Substitutions in a nanobody directed at bacterial 1,4-dihydroxy-2-naphthoyl-CoA hydrolase

The starting design was a 115-residue nanobody (VHH) that could not be placed with confidence on its target, a bacterial 1,4-dihydroxy-2-naphthoyl-CoA hydrolase. All structures and effects on binding described here were computed rather than measured.

Target sequence: MLWKRDIDLVQFNQQSMGCMLGHLGIRLTHITDDTLEGIMPVDNRTQQPFGLLHGGASVTLAESLGSIAGYLCTEGVQQVVGVEINANHLRAVSEGEVRGVCRALHVGRRHQVWQIDIFDPVGRLCCSSRLTTAVLTPDE

Starting nanobody sequence: QLQLVESGGGLVQAGGSMRLSCAASRNISYYSVGWHRQAPGKQRELVAKIVRERAYYADSVKGRFTISRDNTKNTVYLQMNSLKVEDTAVYYCAAALYFGVEWYWGQGTQVTVSS

In silico complex, binder last:
């Protein structure tokens, strides 16, 4: 099992309503032994001026999933911070809801690399993203 | 491990005031901190929390309760004014580094508000 911490998805989604995740309608939906999944609507909150899913909104979903997954792999007072994210936008999406799936590429003592794949409403890959996080230990 | 110890509870008349304290065993400046309460037969509910520098309150206590913290003393406070009988509960101090993921809880302190 990849995760060192427990998460309550319902509580997390409720607590995130007052931040960017809530503003964009991002919700965590599933956690398995080695994946974290979430959804995001394609509507006026996340669309670019011509009505397509904004690439930045996709990156926000990816960053969110990767950062949460990264934190779940830490323990004690450790935290994670994003260092770099990149994304390839592979297919336009104009409506419905996209689904992100986050998997580990590397979970090290100091750094982690996450793969986040985002799928359109019919299950086609629309964005492929990598997030690098750093593991920090605050002073105690 | 982070340890939290509440104090300051007791018996108070309705309309009165009371201040709860929560002593942390180490630096809590990186934690989100808060107070929850549990009345007999009810589920534990959020009363107030501090996330970064911003305080949030349950609607039932807005304007009557104030949460604060002193990072130099590793202590969290809950000032409770205009107390009502329905505020009677065990009050728990809580802290977490990331909401929704692992919480540290104190043992609780009883607050009883008599009419």
């Amino acid at each position: 099992m990849l995760w060192k911490r427990d998460i309550d998805l319902v509580q997390f989604n409720q607590q995130s309503m007052g931040c960017m995740l809530g503003h964009l309608g991002i919700r965590l939906t599933h956690i398995t032994d080695d994946t974290l999944e979430g959804i995001m609507p394609v509507d006026n909150r996340t669309q670019q001026p011509f009505g397509l899913l904004h690439g930045g909104a996709s990156v926000t979903l990816a960053e969110s999933l990767g950062s949460i997954a990264g934190y779940l792999c830490t323990e004690g007072v450790q935290q994670v911070v994003g260092v770099e994210i990149n994304a390839n936008h592979l297919r336009a999406v104009s409506e419905g809801e996209v689904r992100g799936v986050c998997r580990a590429l590397h979970v090290g003592r100091r750094h982690q690399v996450w793969q986040i794949d985002i799928f359109d409403p019919v299950g086609r890959l629309c964005c492929s993203s990598r997030l690098t996080t750093a593991v920090l230990t605050p002073d105690e | 491990q982070l340890q939290l110890v509440e104090s300051g509870g007791g018996l108070v008349q309705a309309g009165g005031s009371m201040r709860l304290s929560c002593a942390a065993s180490r630096n809590i400046s990186y934690y989100s901190v808060g107070w929850h309460r549990q009345a007999p037969g009810k589920q534990r509910e959020l009363v107030a929390k501090i996330v970064r520098e911003r305080a949030y309150y349950a609607d039932s206590v807005k304007g009557r309760f104030t949460i604060s913290r002193d990072n130099t003393k590793n202590t969290v406070y809950l000032q409770m004014n205009s107390l009502k009988v329905e505020d009677t509960a065990v009050y728990y101090c809580a802290a977490a580094l990331y909401f929704g993921v692992e919480w540290y809880w104190g043992q609780g302190t009883q607050v009883t508000v008599s009419s």

Residues were numbered sequentially along each chain, without an antibody numbering scheme. Each design was made from, and compared with, the best nanobody so far, termed the reference.

The first design, V101I in CDR3, ranked worse than the starting nanobody. Isoleucine added one carbon to a branched, nonpolar side chain, but neither version had a reliable placement from which to read contacts.

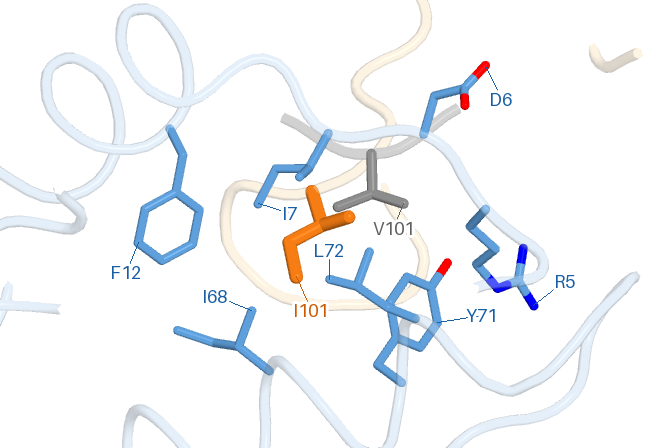
V101I is shown with the old side chain in gray, the new one in orange, and target residues including R5, I7, Y71 and L72 in blue. Dashes in these pictures mark polar contacts in a single prediction; some don't hold up in repeat predictions, and the text doesn't count them.

With L97R, F99I and E102D together, computed binding went down. CDR3 gained a positive charge, lost an aromatic ring and had an acidic side chain shortened, while the nanobody's position remained uncertain.

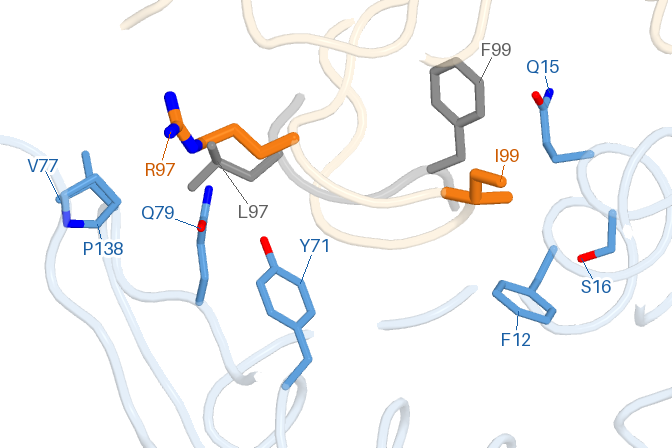
L97R and F99I are shown with target residues including F12, Q15 and Y71.

The combination of L97Q, F99K and W103T scored below the reference. Three hydrophobic CDR3 residues became polar or charged, which may have left less surface to bury, although no dependable contacts supported this reading.

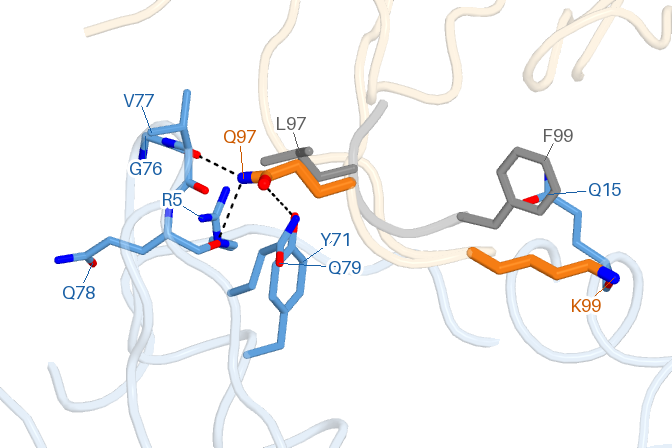
L97Q and F99K appear with target residues including R5, Q15 and Y71.

R26G in CDR1, with L97F and Y98F in CDR3, was computed to be unfavorable. This design removed a charge and a hydroxyl and added a ring, yet the more hydrophobic loop found no defined site either.

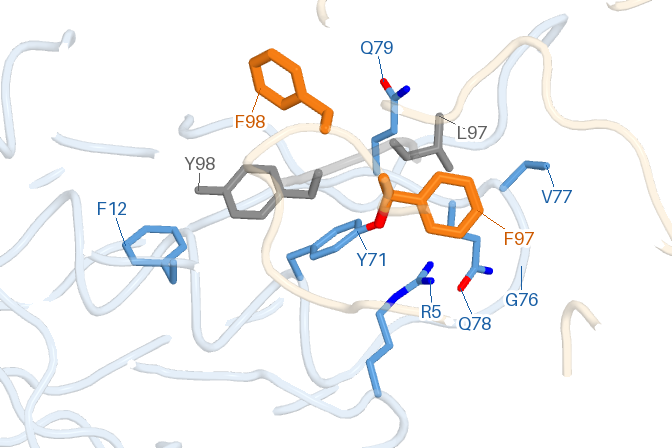
L97F and Y98F are drawn with target residues including R5, F12 and Y71.

The next design joined Y30Q in CDR1 to V101Q and E102H, and it ranked worse. All three new side chains could form hydrogen bonds, but the complex was too uncertain to identify partners for them.

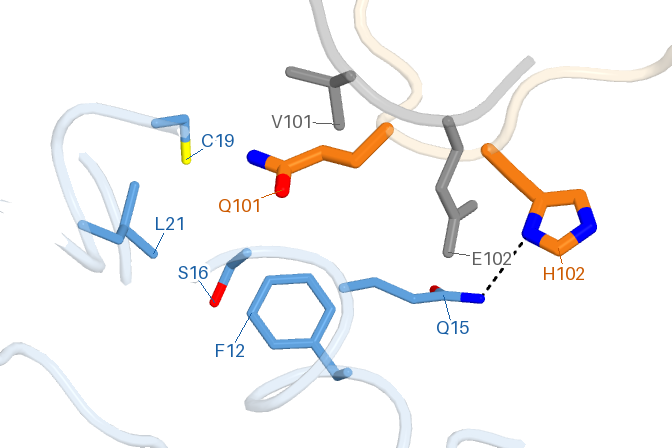
V101Q and E102H are shown with target F12, Q15, S16, C19 and L21, with the old binder laid onto the new pose.

Substituting the same positions as Y30V, V101R and E102W was predicted to be damaging. CDR3 became bulkier and more positive and CDR1 lost a ring, again without a credible binding mode.

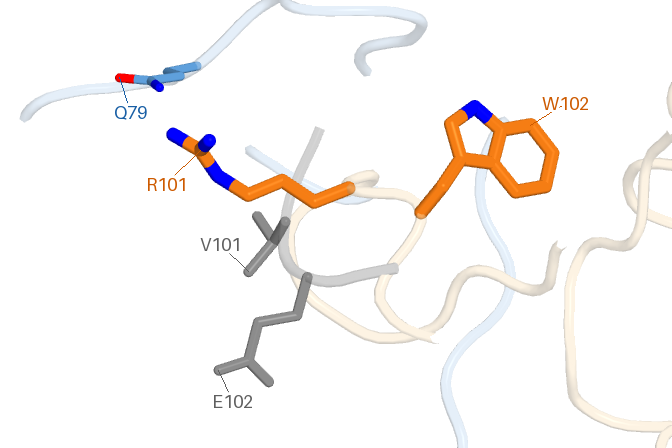
V101R and E102W are shown with target Q79, with the old binder superimposed on the new pose.

For L97F, V101G and E102D, computed binding fell. Glycine could have loosened the loop, but its effect could not be separated from those of the added ring and shorter acid, and the interface stayed unresolved.

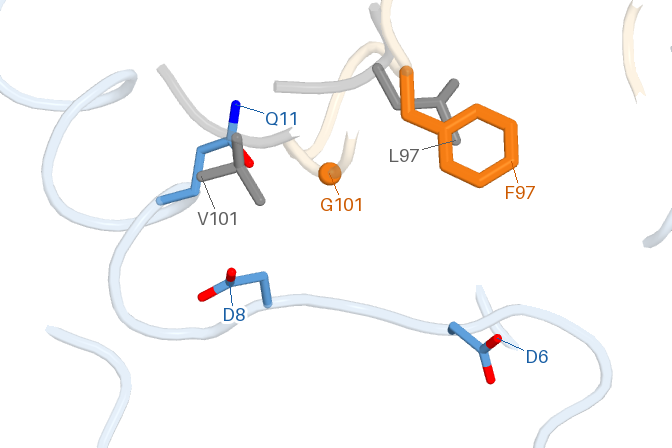
L97F and V101G appear with target D6, D8 and Q11, with the old binder laid onto the new pose.

A design carrying Y30R, Y98F and Y104F scored below the reference. It placed a positive charge in CDR1 and removed the hydroxyls from two other tyrosines. No trustworthy contacts emerged to explain the decline.

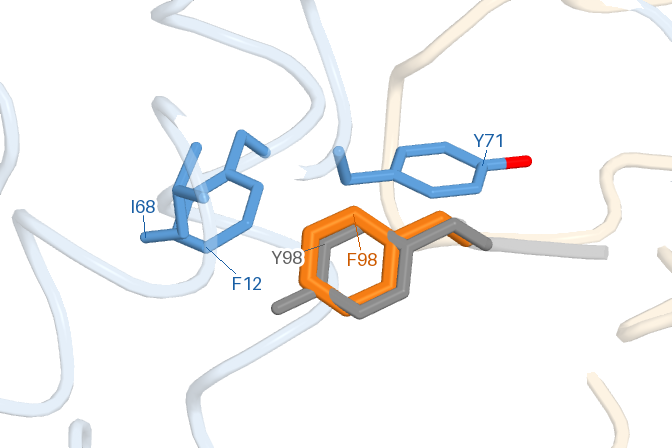
Y98F is shown with target F12, I68 and Y71.

F99Q alone was computed to be unfavorable. A flexible polar amide thus appeared no better suited to this CDR3 position than a phenyl ring, though neither nanobody docked convincingly. The starting design was still the reference.

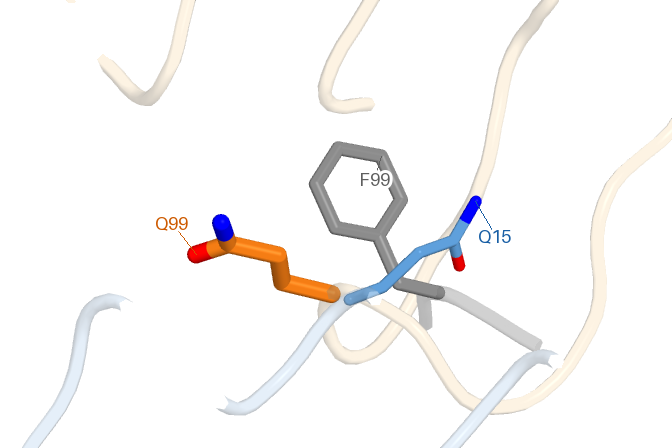
F99Q is drawn with target Q15.

With L97R, F99P and E102D together, computed binding went up sharply. The nanobody now had a defined position, in which its P99 rested against the helical target residues F12 and Q15. Its R97 and D102 both hydrogen-bonded to target Y71, and R97 also bonded to the backbone of target G76, despite lying near the like charge of target R5.

This design differed from the earlier L97R, F99I and E102D design only in having proline instead of isoleucine at position 99, so proline made the difference in that background. Its ring restricts the backbone and may have held CDR3 in a shape that fitted the target. Whether it would have sufficed alone was not tested. All three substitutions were carried forward in the new reference.

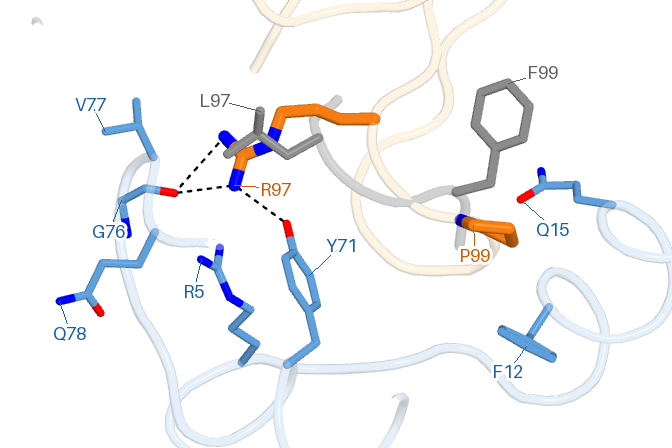
L97R and F99P are shown with target residues including R5, F12, Q15, Y71 and G76.

R97Y, G100R and V101T ranked far worse than this reference, and the defined placement was lost. Beforehand, nanobody G100 had used its backbone to hydrogen-bond with target Q15 and the backbone of target D8, while V101 lay against target R5, I7 and Y71. Arginine may have obstructed the close approach that glycine allowed, and threonine brought a hydroxyl to a largely nonpolar contact. Removing the arginine at 97, with its hydrogen bonds, could also have contributed.

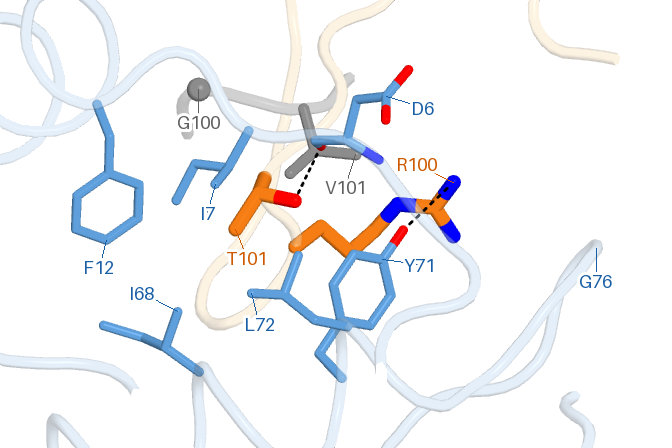
V101T and G100R appear with target residues including I7, F12, Y71 and L72.

The set P99N, G100K and D102A was predicted to be severely damaging. It removed the proline that met target F12 and Q15, put a long side chain on the glycine beside target D8, and deleted the carboxylate that bonded to target Y71. Any of these could have accounted for the nanobody no longer settling at the site.

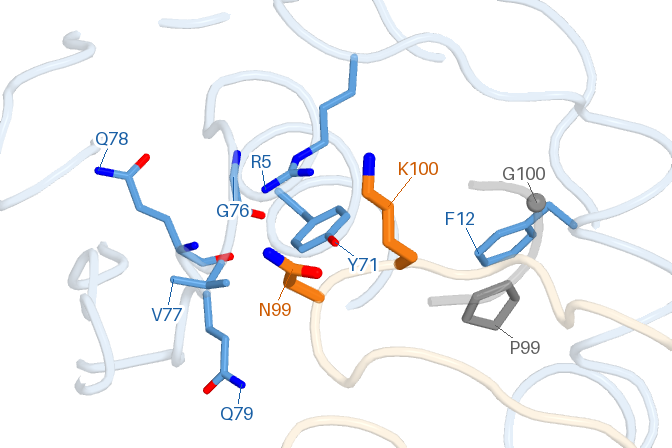
G100K and P99N are shown with target residues including R5, F12 and Y71, with the variant laid onto the earlier design's pose.

Y30S, R52G and A96S, one in each CDR, scored far below the reference and left the orientation in doubt. Nanobody Y30 had leaned on target V77 and P138 and hydrogen-bonded to the backbone of target D139, a reach that serine probably could not match. Nanobody R52 and A96 had made no consistent target contact, but they may have supported the loops, so the loss could not be assigned to Y30S alone.

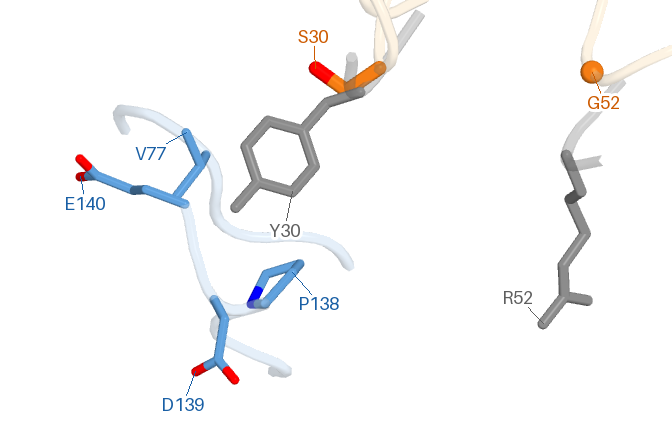
Y30S and R52G are drawn with target V77, P138, D139 and E140.

V101I was then made in the current reference, and computed binding went down steeply. Valine had fitted among target R5, I7 and Y71, whereas the isoleucine design could not be positioned reliably. Since both residues are hydrophobic and beta-branched, the result suggested a site with little room for even one more carbon.

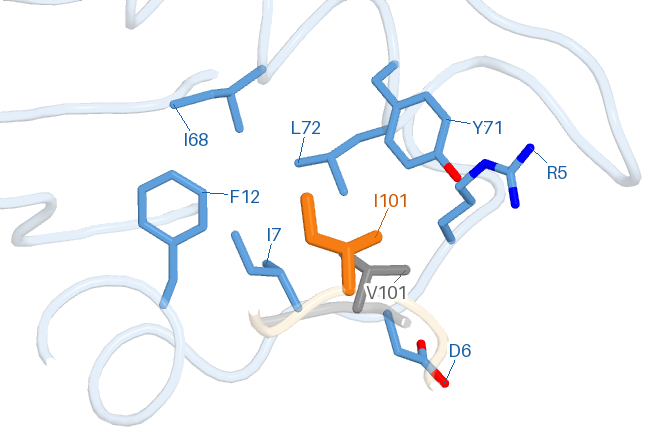
V101I is shown with target residues including R5, I7, Y71 and L72.

Y98W, G100V and D102F were together computed to be highly unfavorable, with no clear interface remaining. Nanobody Y98 had sat against target I68 and Y71, where tryptophan may have been too large. Alternatively, valine could have disturbed the backbone hydrogen bonds at position 100, and phenylalanine could not replace the acid's bond to target Y71.

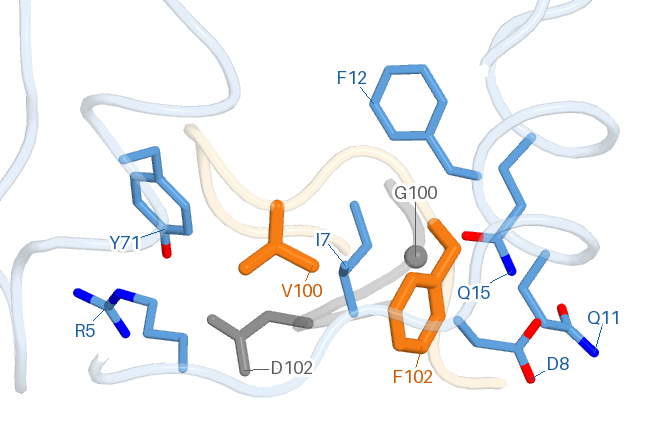
D102F and G100V appear with target residues including R5, D8, Q15 and Y71, with the variant laid onto the earlier design's pose.

The single CDR3 substitution W103M ranked better and was kept in the new reference. Tryptophan had contacted target Q15, whereas methionine lay against Q11, one helical turn away. Elsewhere, nanobody K49 gained a hydrogen bond to the backbone of target Q15, V101 reached target L72, and D102 came against target R5. Nanobody R97 was no longer close to the positive charge of R5, although Y30 lost its contact with target V77 and P99 its contact with target F12. The slimmer, more flexible side chain plausibly let the nanobody shift into a better overall fit.

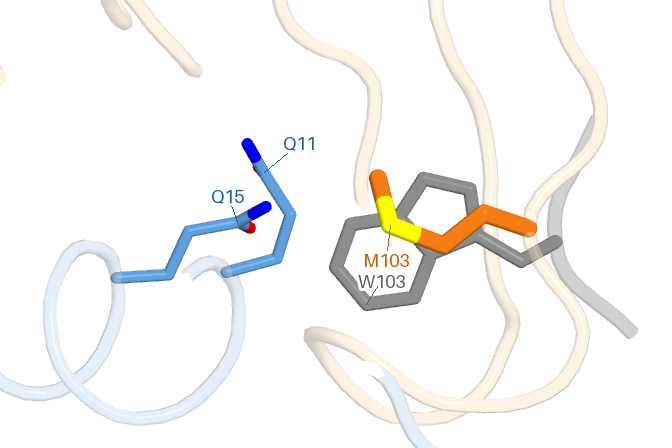
W103M is shown with target Q11 and Q15, with the old binder laid onto the new pose.

In that background, V101H scored far below the reference. Valine had been surrounded by target R5, I7, Y71 and L72, and with histidine the arrangement could no longer be predicted with confidence. A larger, more polar ring probably fitted poorly in a space that had not accommodated isoleucine.

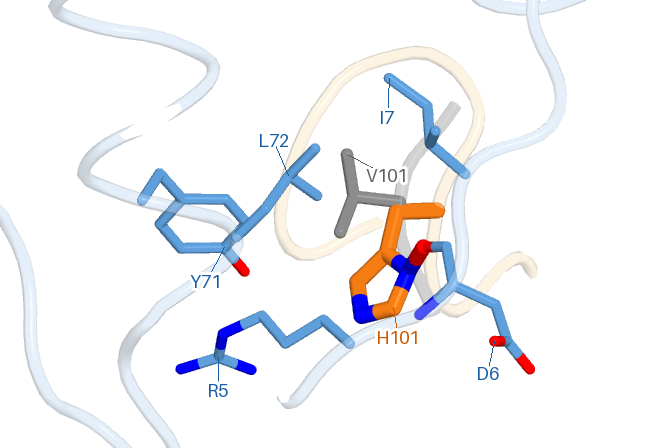
V101H is drawn with target R5, D6, I7, Y71 and L72.

The best design overall carried L97R, F99P, E102D and W103M. It ranked far better than the starting nanobody, and its interface was predicted with moderate confidence.

Final nanobody sequence: QLQLVESGGGLVQAGGSMRLSCAASRNISYYSVGWHRQAPGKQRELVAKIVRERAYYADSVKGRFTISRDNTKNTVYLQMNSLKVEDTAVYYCAAARYPGVDMYWGQGTQVTVSS

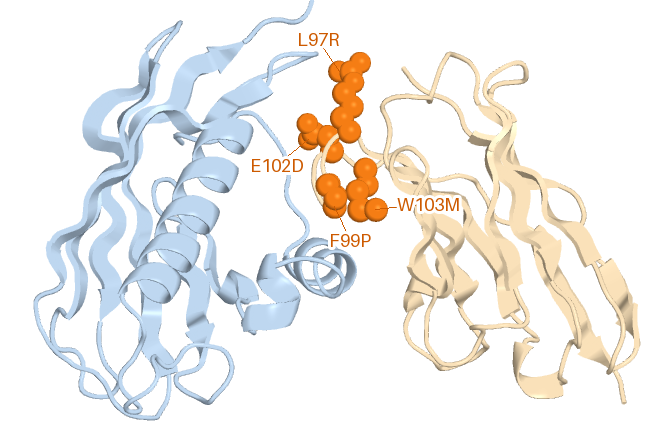
The whole final complex is shown with the target in pale blue, the binder in pale orange, and the side chains that differ from the start as orange spheres.

Taken together, the predictions favored a binder whose CDR3 positions 98 to 103 fitted closely against the target's N-terminal stretch from R5 to Q15 and the helix bearing Y71 and L72. An aromatic residue at 98 met target F12 and Y71, proline at 99 met Q15 and probably shaped the loop, and glycine at 100 paired its backbone with that of target D8. A small hydrophobic valine at 101 sat among target R5, I7, Y71 and L72. Aspartate at 102 formed a salt bridge with target R5 and hydrogen bonds to the backbone of target D6, while methionine, preferred over tryptophan at 103, lay on target Q11. Around this core, framework W105 also contacted Q11, the backbone of framework L46 bonded to target Q14, and K49 of CDR2 bonded to the backbone of target Q15.

The best-isolated preferences were for proline at 99, valine at 101 and methionine at 103, and the clearest thing to avoid was a larger side chain at 101. The predictions also disfavored designs that replaced G100, removed the acid at 102, enlarged Y98 or shortened Y30, although each of those changes was made only alongside others.